Q: An arginine at the very end of the target's chain lies against the CDR2 loop of a nanobody. The target is dihydroneopterin aldolase from Bacteroidaceae.

Target sequence: MKATDMYIIMKGIKLYAFHGVMEQERKIGANFIIDIKIKTDFSKAAISDSLEETISYADIFNDIRKEMEIPSQLLENVCQRICNRLFLSYSTIEYINIRLFKENPPMNSNSDTVGVEMNYER

Starting nanobody: ELQLVESGGGLVQAGGSLTVSCAASGRSLSDYGVGWSRQAPGKERELVAVITTKGKTTYADTVKGRFTISRDNAKNTLYLQMNSLKPEDTAMYYCAAEEGRTSKWKYWGQGTQVTVSG

A model of the two together, with the target as the first chain:
Amino acid sequence: MKATDMYIIMKGIKLYAFHGVMEQERKIGANFIIDIKIKTDFSKAAISDSLEETISYADIFNDIRKEMEIPSQLLENVCQRICNRLFLSYSTIEYINIRLFKENPPMNSNSDTVGVEMNYER
Amino acid sequence: ELQLVESGGGLVQAGGSLTVSCAASGRSLSDYGVGWSRQAPGKERELVAVITTKGKTTYADTVKGRFTISRDNAKNTLYLQMNSLKPEDTAMYYCAAEEGRTSKWKYWGQGTQVTVSG
């Protein structure tokens, strides 16, 4: 029996941050939701039950939080920074799907959320 | 066990180029994700370039387009070619390797100093 495609999945990461094109967005902030799916080979961890053979969820969360603390105008730029940091920090990551949503966006929106989804290969 | 020794650092003028090398012994680099980190005085270490076991590379935004990481598995050596050097690239440069798949950068060399004048 051999695993062929393995993903670390974190959904519904909620963080308060200050991203937005409008100056008031960068002053007041908003709640953001991040879904992330990371392709990495943790087949040894699946057998050994060892944290040393996989990437810690807590470490991934801290990396995401650190990039989210830096304000950007565009959510696309935030996704780019998060993913580049993850690829740099964890050499076993092969692919990342990320979704970044802003809750209750300002003005002229009929949506509870707006966001971007991006797919990255190393 | 895995031992890493950097060399090739020195003084270079801004806009110049320099290659630093990392010789590994005790174990094969091909089994590790490897990379270069740097530390300027009074600052934390920062990873600047990584090469995976499959040969894929990732760079910090501050060095993209100027630095190139490469690995020669036959010589068990890691390289960093640095072009268009700036004074802010002045730092001690460290070769590093990950332990397994934990993302923990366990193995470190003692570093080689790169100083960019001008």

How are the mutants judged?

A: All structures and outcomes here come from computation, not experiment. Each mutant is built on the incumbent, the best binder so far, and compared with it. Numbering runs sequentially along each chain, not by an antibody scheme.

Q: Gly33→Arg replaces a CDR1 glycine that just grazes target Ser91. Is this mutant at least as good as the starting binder?

A: No, it is predicted to fall far short. No reliable bound structure emerges, possibly because arginine needs more room than this spot offers.

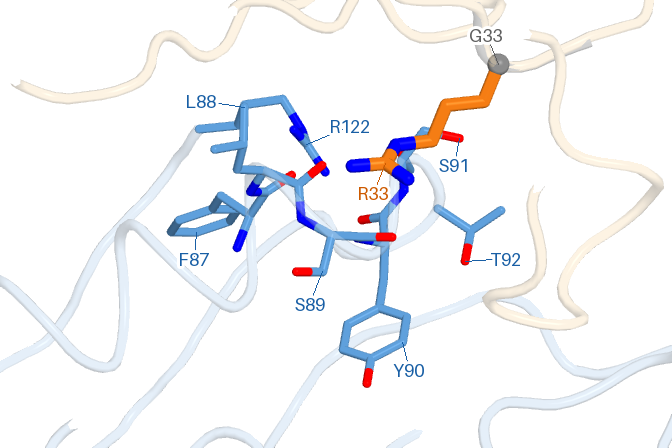
Gly33→Arg is overlaid on the incumbent's pose near target Tyr90, Ser91 and Arg122, with the old residue gray, the new one orange and target residues blue. Throughout, dashed lines are the polar contacts of just the one model drawn; the description keeps to bonds found in a majority of the models.

Q: In CDR2, Lys56 rests against target Arg122, while Thr58 hydrogen-bonds to that arginine and contacts target Phe87 and Leu88. Does Lys56→Leu/Thr58→Ile strengthen, weaken or preserve binding?

A: It weakens binding greatly, by this estimate, and leaves the nanobody's placement uncertain. Isoleucine keeps threonine's branching but lacks its hydroxyl, which may cost the bond to the arginine, though either mutation could be responsible.

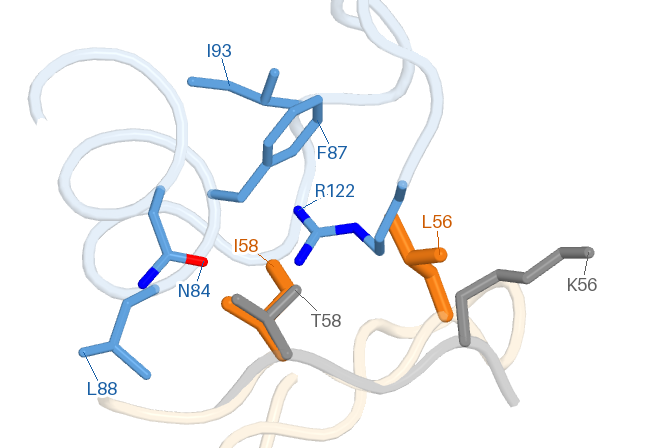
Lys56→Leu/Thr58→Ile is overlaid on the incumbent's pose beside target Phe87, Leu88 and Arg122.

Q: In CDR3, Glu98 hydrogen-bonds to target Ser91, Gly100 has no steady partner, and Thr102 pairs backbones with target Glu52. How does binding shift with Glu98→Gln/Gly100→Thr/Thr102→Ser?

A: Predicted binding hardly shifts, so the incumbent stays. Gln98 adds a hydrogen bond to the backbone of target Ser89, but Ser102 only brushes target Glu52, and Thr100 scarcely reaches target Thr92. Gains and losses may cancel.

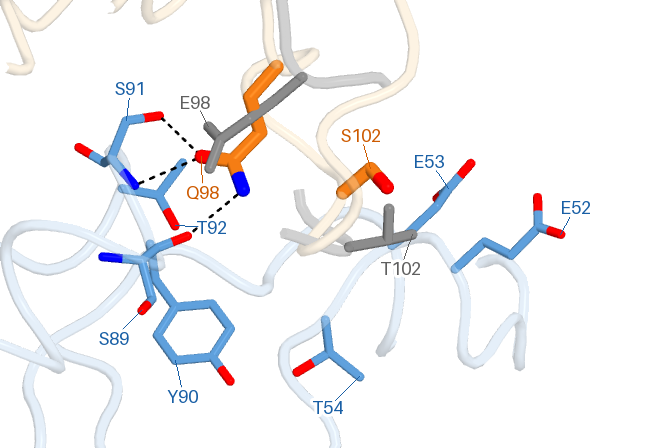
Glu98→Gln and Thr102→Ser appear with target Glu52, Ser89 and Ser91.

Q: Gly33→Val puts a modest side chain where glycine skims target Ser91. Will it bind worse?

A: Yes, worse in the prediction. Valine presses against Ser91, but binder Thr52 loses its packing with target Ser91 and Arg122, and binder Glu98 loses its bond to that serine's backbone. The added bulk seems to displace useful contacts.

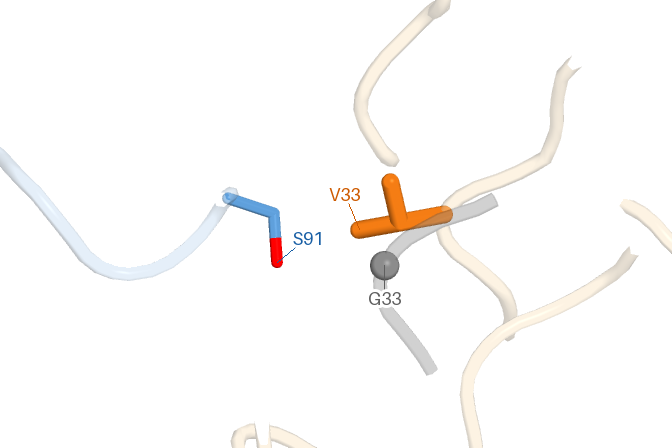
Gly33→Val is shown beside target Ser91.

Q: Thr58→Met/Arg101→Asn changes the threonine on target Phe87, Leu88 and Arg122, plus a CDR3 arginine that bonds to target Asp41's backbone and touches target Glu53 and Thr92. What is the expected outcome?

A: Probably much diminished binding, with no dependable pose. Losing the threonine hydroxyl is a plausible cause, but its effect cannot be separated from losing the arginine.

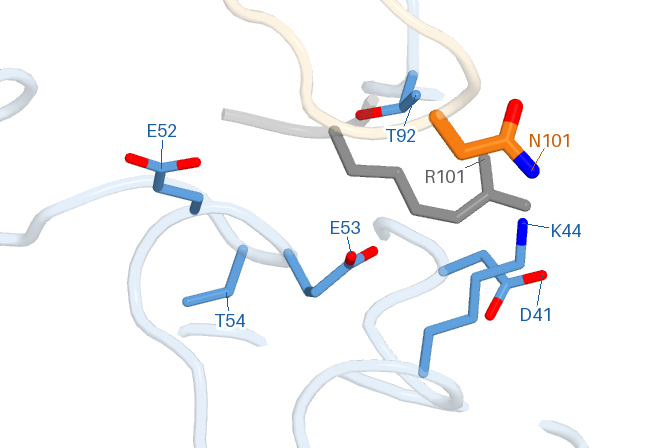
Arg101→Asn appears among target Asp41, Lys44, Glu53 and Thr92.

Q: In CDR2, Thr52 lies against target Ser91 and Arg122, and Thr57 only grazes the latter. Is Thr52→Gln/Thr57→Gln a gain or a loss?

A: Seemingly neither, as modelled, and it is not kept. Gln52 gains a hydrogen bond to the backbone of target Ser91 while binder Glu98 loses one, which looks like an exchange. Gln57 has no steady contact, and new framework bonds bring no net benefit.

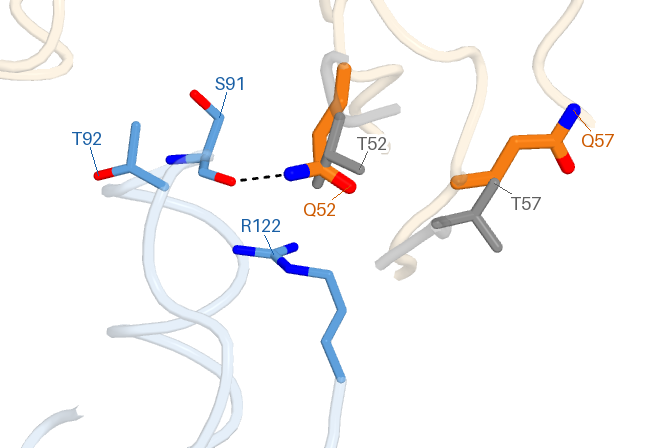
Thr52→Gln/Thr57→Gln is drawn with target Ser91, Thr92 and Arg122.

Q: Glu98→Gln/Arg101→Gly alters the glutamate bonded to target Ser91 and the arginine that reaches target Asp41, close to target Lys44. Does it at least match the incumbent?

A: Yes, it is predicted to surpass it, and becomes the incumbent. Gln98 keeps the bonds to Ser91 and adds one to target Ser89's backbone, as an amide can donate hydrogen bonds where a carboxylate only accepts. Gly101 pairs backbones with target Thr54, though binder Thr102 loses its bond to target Glu52. Flexibility and less repulsion from Lys44 may help, but neither mutation is tested alone.

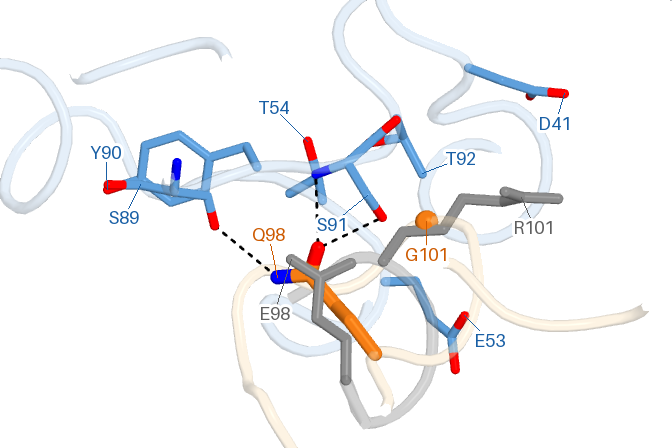
Glu98→Gln/Arg101→Gly is shown with target Asp41, Thr54, Ser89 and Ser91.

Q: Thr58→Met/Gly101→Ile replaces that glycine at target Thr54, along with the threonine bonded to target Arg122. Is binding strengthened, weakened or preserved?

A: Sharply weakened, by this estimate, with no trustworthy structure. Methionine again removes the hydroxyl, and isoleucine may also restrict the loop's shape.

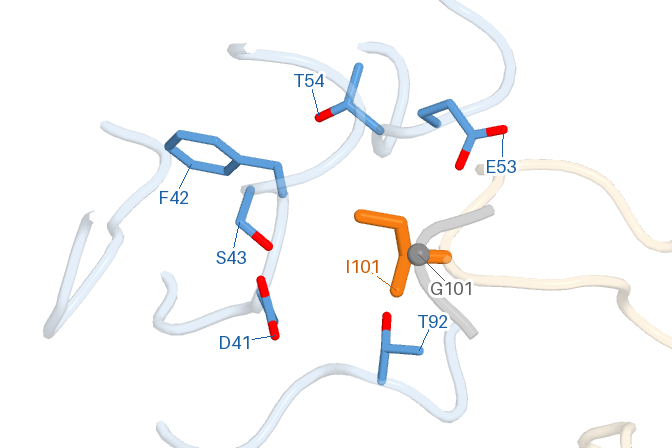
Gly101→Ile appears near target Asp41, Glu53, Thr54 and Thr92.

Q: Binder Thr58 sits on target Phe87 and Leu88, while binder Thr102 now only skirts target residues 52 to 54. Which way does Thr58→Trp/Thr102→His move binding, if at all?

A: Steeply downward in the prediction, and no clear pose remains. Tryptophan may be too large for threonine's place, although histidine could contribute.

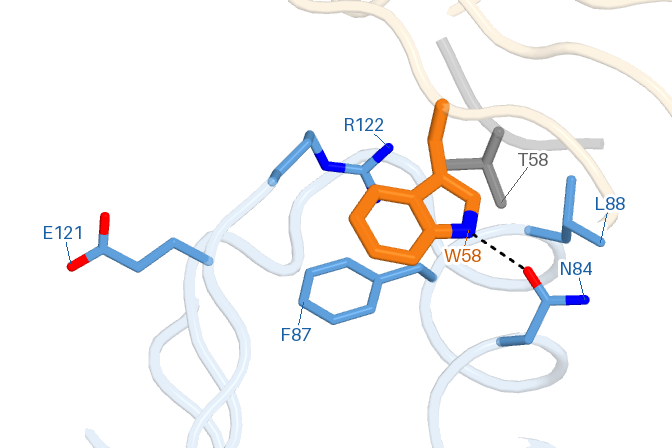
Thr58→Trp is drawn beside target Phe87, Leu88 and Arg122.

Q: Gly33→His/Lys56→Glu/Gly101→Asp changes residues that meet target Ser91, Arg122 and Thr54, respectively. Is this mutant going to bind worse?

A: Yes, far worse as computed, with no settled placement. Histidine may crowd position 33, and aspartate puts negative charge near target Glu52 and Glu53. Any attraction between binder Glu56 and target Arg122 appears insufficient to compensate.

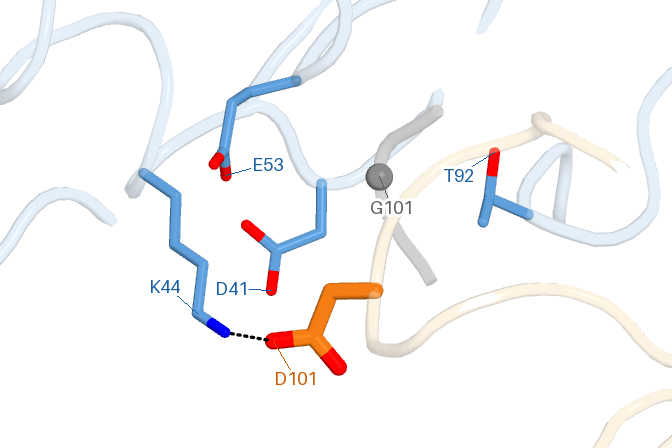
Gly101→Asp is shown among target Asp41, Lys44, Glu53 and Thr92.

Q: Binder Ser30, in CDR1, has no steady contact. Tyr59 in CDR2 makes a backbone hydrogen bond to target Asn84, and Ser103 in CDR3 touches target Ile55 and Tyr90. What is expected of Ser30→Lys/Tyr59→Val/Ser103→Asn?

A: Improved binding is predicted, and all three carry forward. Lys30 stays clear of the target, Val59 keeps the backbone bond, and Asn103 rests on Tyr90. Binder Gly101 loses its bond to target Thr54, while framework Asp61 gains hydrogen bonds to target Gln80 and Asn84. Better seating against that helix may explain the gain, but no single mutation can take the credit.

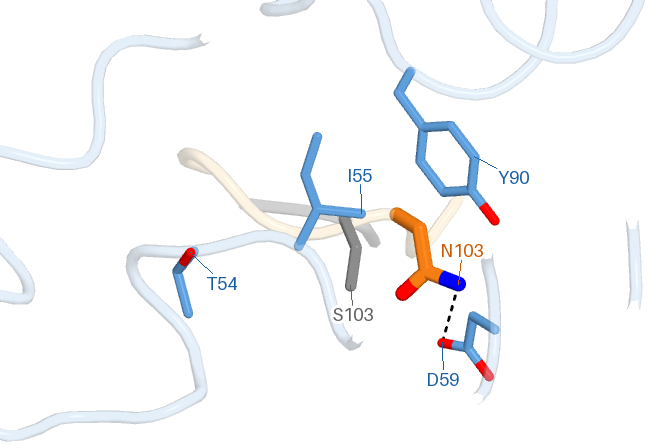
Ser103→Asn appears with target Thr54, Ile55, Asp59 and Tyr90.

Q: Binder Gly101 now only brushes target residues 52 to 55, and binder Asn103 leans on target Tyr90. Is Gly101→Arg/Asn103→Gly a gain or a loss?

A: A predicted wash, so the incumbent stays. Arginine contacts target Asp41, Glu53 and Thr92 and pairs backbones with target Glu52. Its nearness to positively charged target Lys44, and the packing that glycine gives up, may offset those additions.

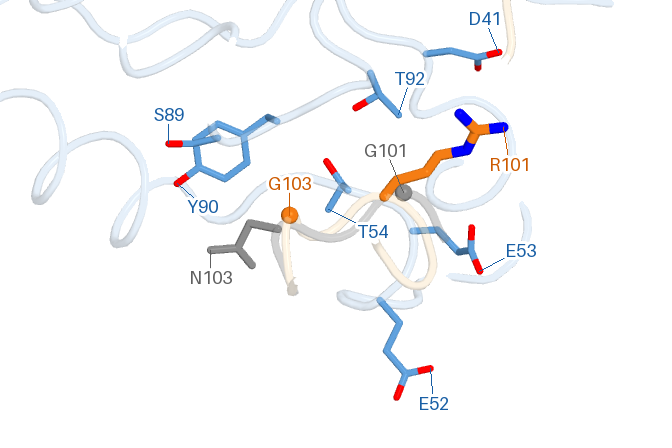
Gly101→Arg/Asn103→Gly is drawn with target Asp41, Glu52, Glu53, Tyr90 and Thr92.

Q: Lys54→Asp/Thr102→Gly/Asn103→Ser changes a CDR2 lysine salt-bridged to target Glu94 and the residues resting on target Glu52 and Tyr90. Does it clear the incumbent's bar?

A: It roughly matches it in the prediction, without replacing it. The salt bridge disappears, but Gly102 pairs backbones with Glu52, and Ser103 touches target Ile55 and Tyr90 and hydrogen-bonds to target Asp59. These contacts may make up for the bridge, or the bridge may contribute little.

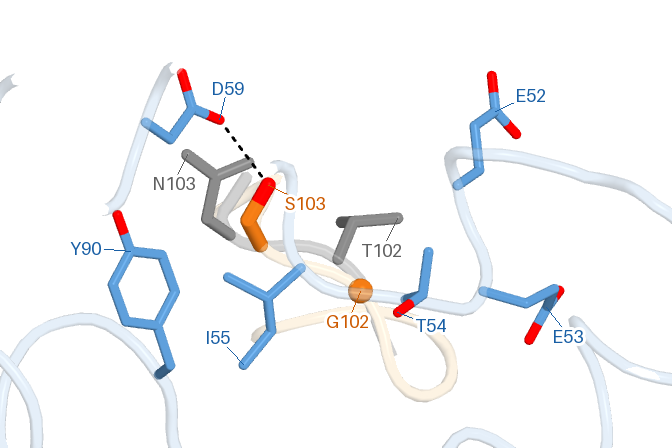
Thr102→Gly and Asn103→Ser appear beside target Glu52, Ile55, Asp59 and Tyr90.

Q: Thr102→Asn changes only the threonine lying against target Glu52. Does it strengthen, weaken or preserve binding?

A: It strengthens binding, by this estimate, and is kept. Asn102 retains the packing and pairs backbones with Glu52, while binder Gly101 gains backbone bonds to target Glu52 and Glu53. Asparagine tolerates more backbone shapes than branched threonine, which probably lets the two loops align. Here the gain belongs to one mutation.

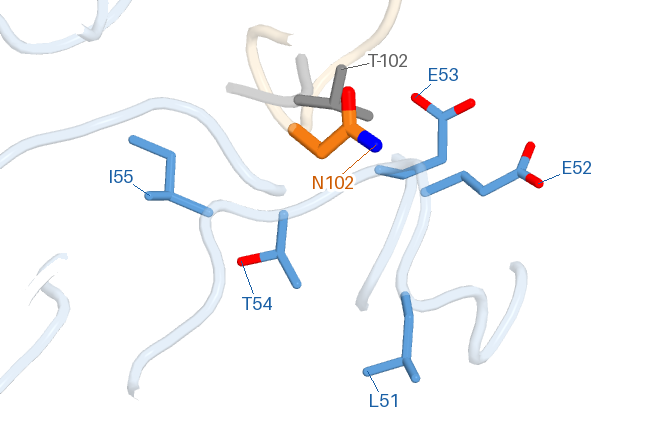
Thr102→Asn is shown along the target loop from Leu51 to Ile55.

Q: Binder Gln98 bonds to target Ser89 and Ser91, and binder Asn103 now bonds to target Ser91 and Thr92 while touching target Tyr90. How does binding shift with Gln98→Tyr/Asn103→Trp?

A: Far downward, as modelled. Tyr98 still bonds to Ser91 but loses the bonds to the target backbone. Trp103 lies against target Ile55 and Tyr90 and bonds to target Thr54's backbone, yet binder residues 101 and 102 lose their bonds to target Glu52 and Glu53. The rings seem to disrupt a polar network that their packing cannot replace.

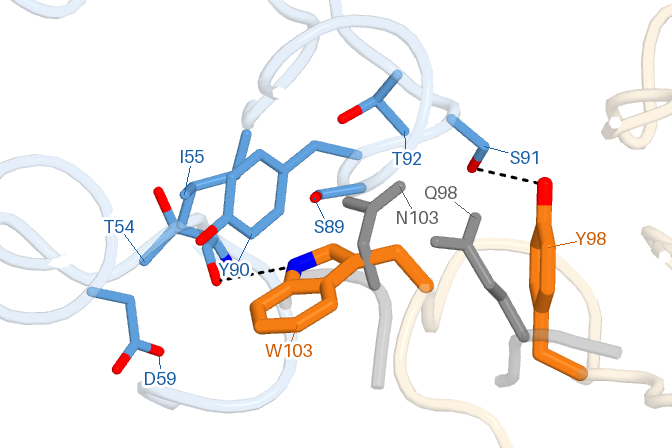
Gln98→Tyr/Asn103→Trp is drawn with target Thr54, Ile55, Ser89, Tyr90 and Ser91.

Q: In CDR2, Val50 touches target Leu88, and Val59 makes a backbone bond to target Asn84. Will Val50→Trp/Val59→Thr bind worse?

A: Yes, it is predicted to bind much worse, with no convincing complex. Crowding at Leu88 by tryptophan is the likelier cause, since position 59 keeps its bond as either tyrosine or valine, but the two effects are not separated.

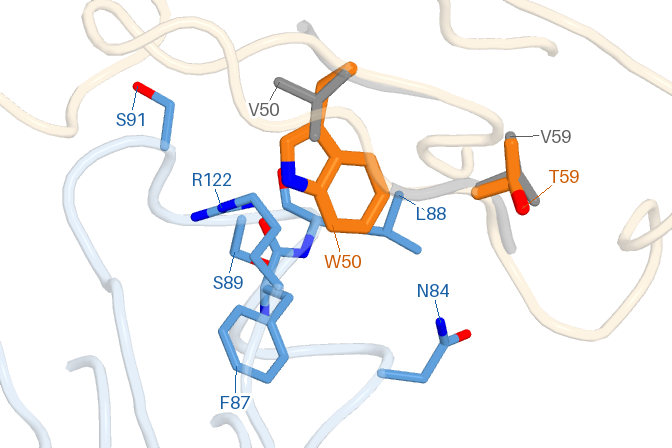
Val50→Trp/Val59→Thr is overlaid on the incumbent's pose near target Asn84, Phe87 and Leu88.

Q: Which design is best overall?

A: The one carrying Ser30→Lys/Tyr59→Val/Glu98→Gln/Arg101→Gly/Thr102→Asn/Ser103→Asn. It is predicted to bind far better than the start, with a confidently modelled interface.

Its sequence: ELQLVESGGGLVQAGGSLTVSCAASGRSLKDYGVGWSRQAPGKERELVAVITTKGKTTVADTVKGRFTISRDNAKNTLYLQMNSLKPEDTAMYYCAAQEGGNNKWKYWGQGTQVTVSG

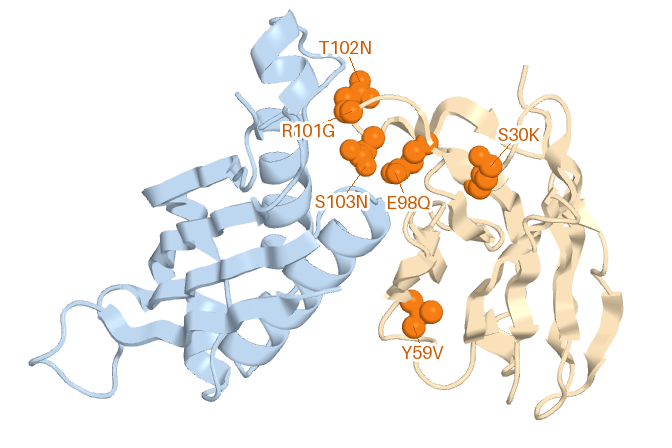
The whole final complex shows the target in pale blue and the binder in pale orange, with side chains that differ from the start as orange spheres.

Q: What does this target want from a binder?

A: The predictions favor compact side chains against the target helix. Binder Leu47, Val50 and Thr58 cover target Leu88, while binder Asp61 and the backbone of position 59 engage target Asn84. Binder Thr52, Lys56 and Thr58 meet the target's terminal Arg122. Threonine is the safest choice at 58, since every mutant replacing it fares far worse, though each carries a second mutation. The salt bridge from binder Lys54 looks more negotiable.

Against the target loops, the predictions favor neutral amides and an adaptable CDR3 backbone. Binder Gln98 and Asn103 hydrogen-bond along target Ser89 to Thr92, and binder Gly101 and Asn102 follow target Glu52 and Glu53. Position 33 is best left as glycine, and large aromatic side chains at binder positions 50, 58, 98 and 103 look worth avoiding, although that evidence comes from paired mutations.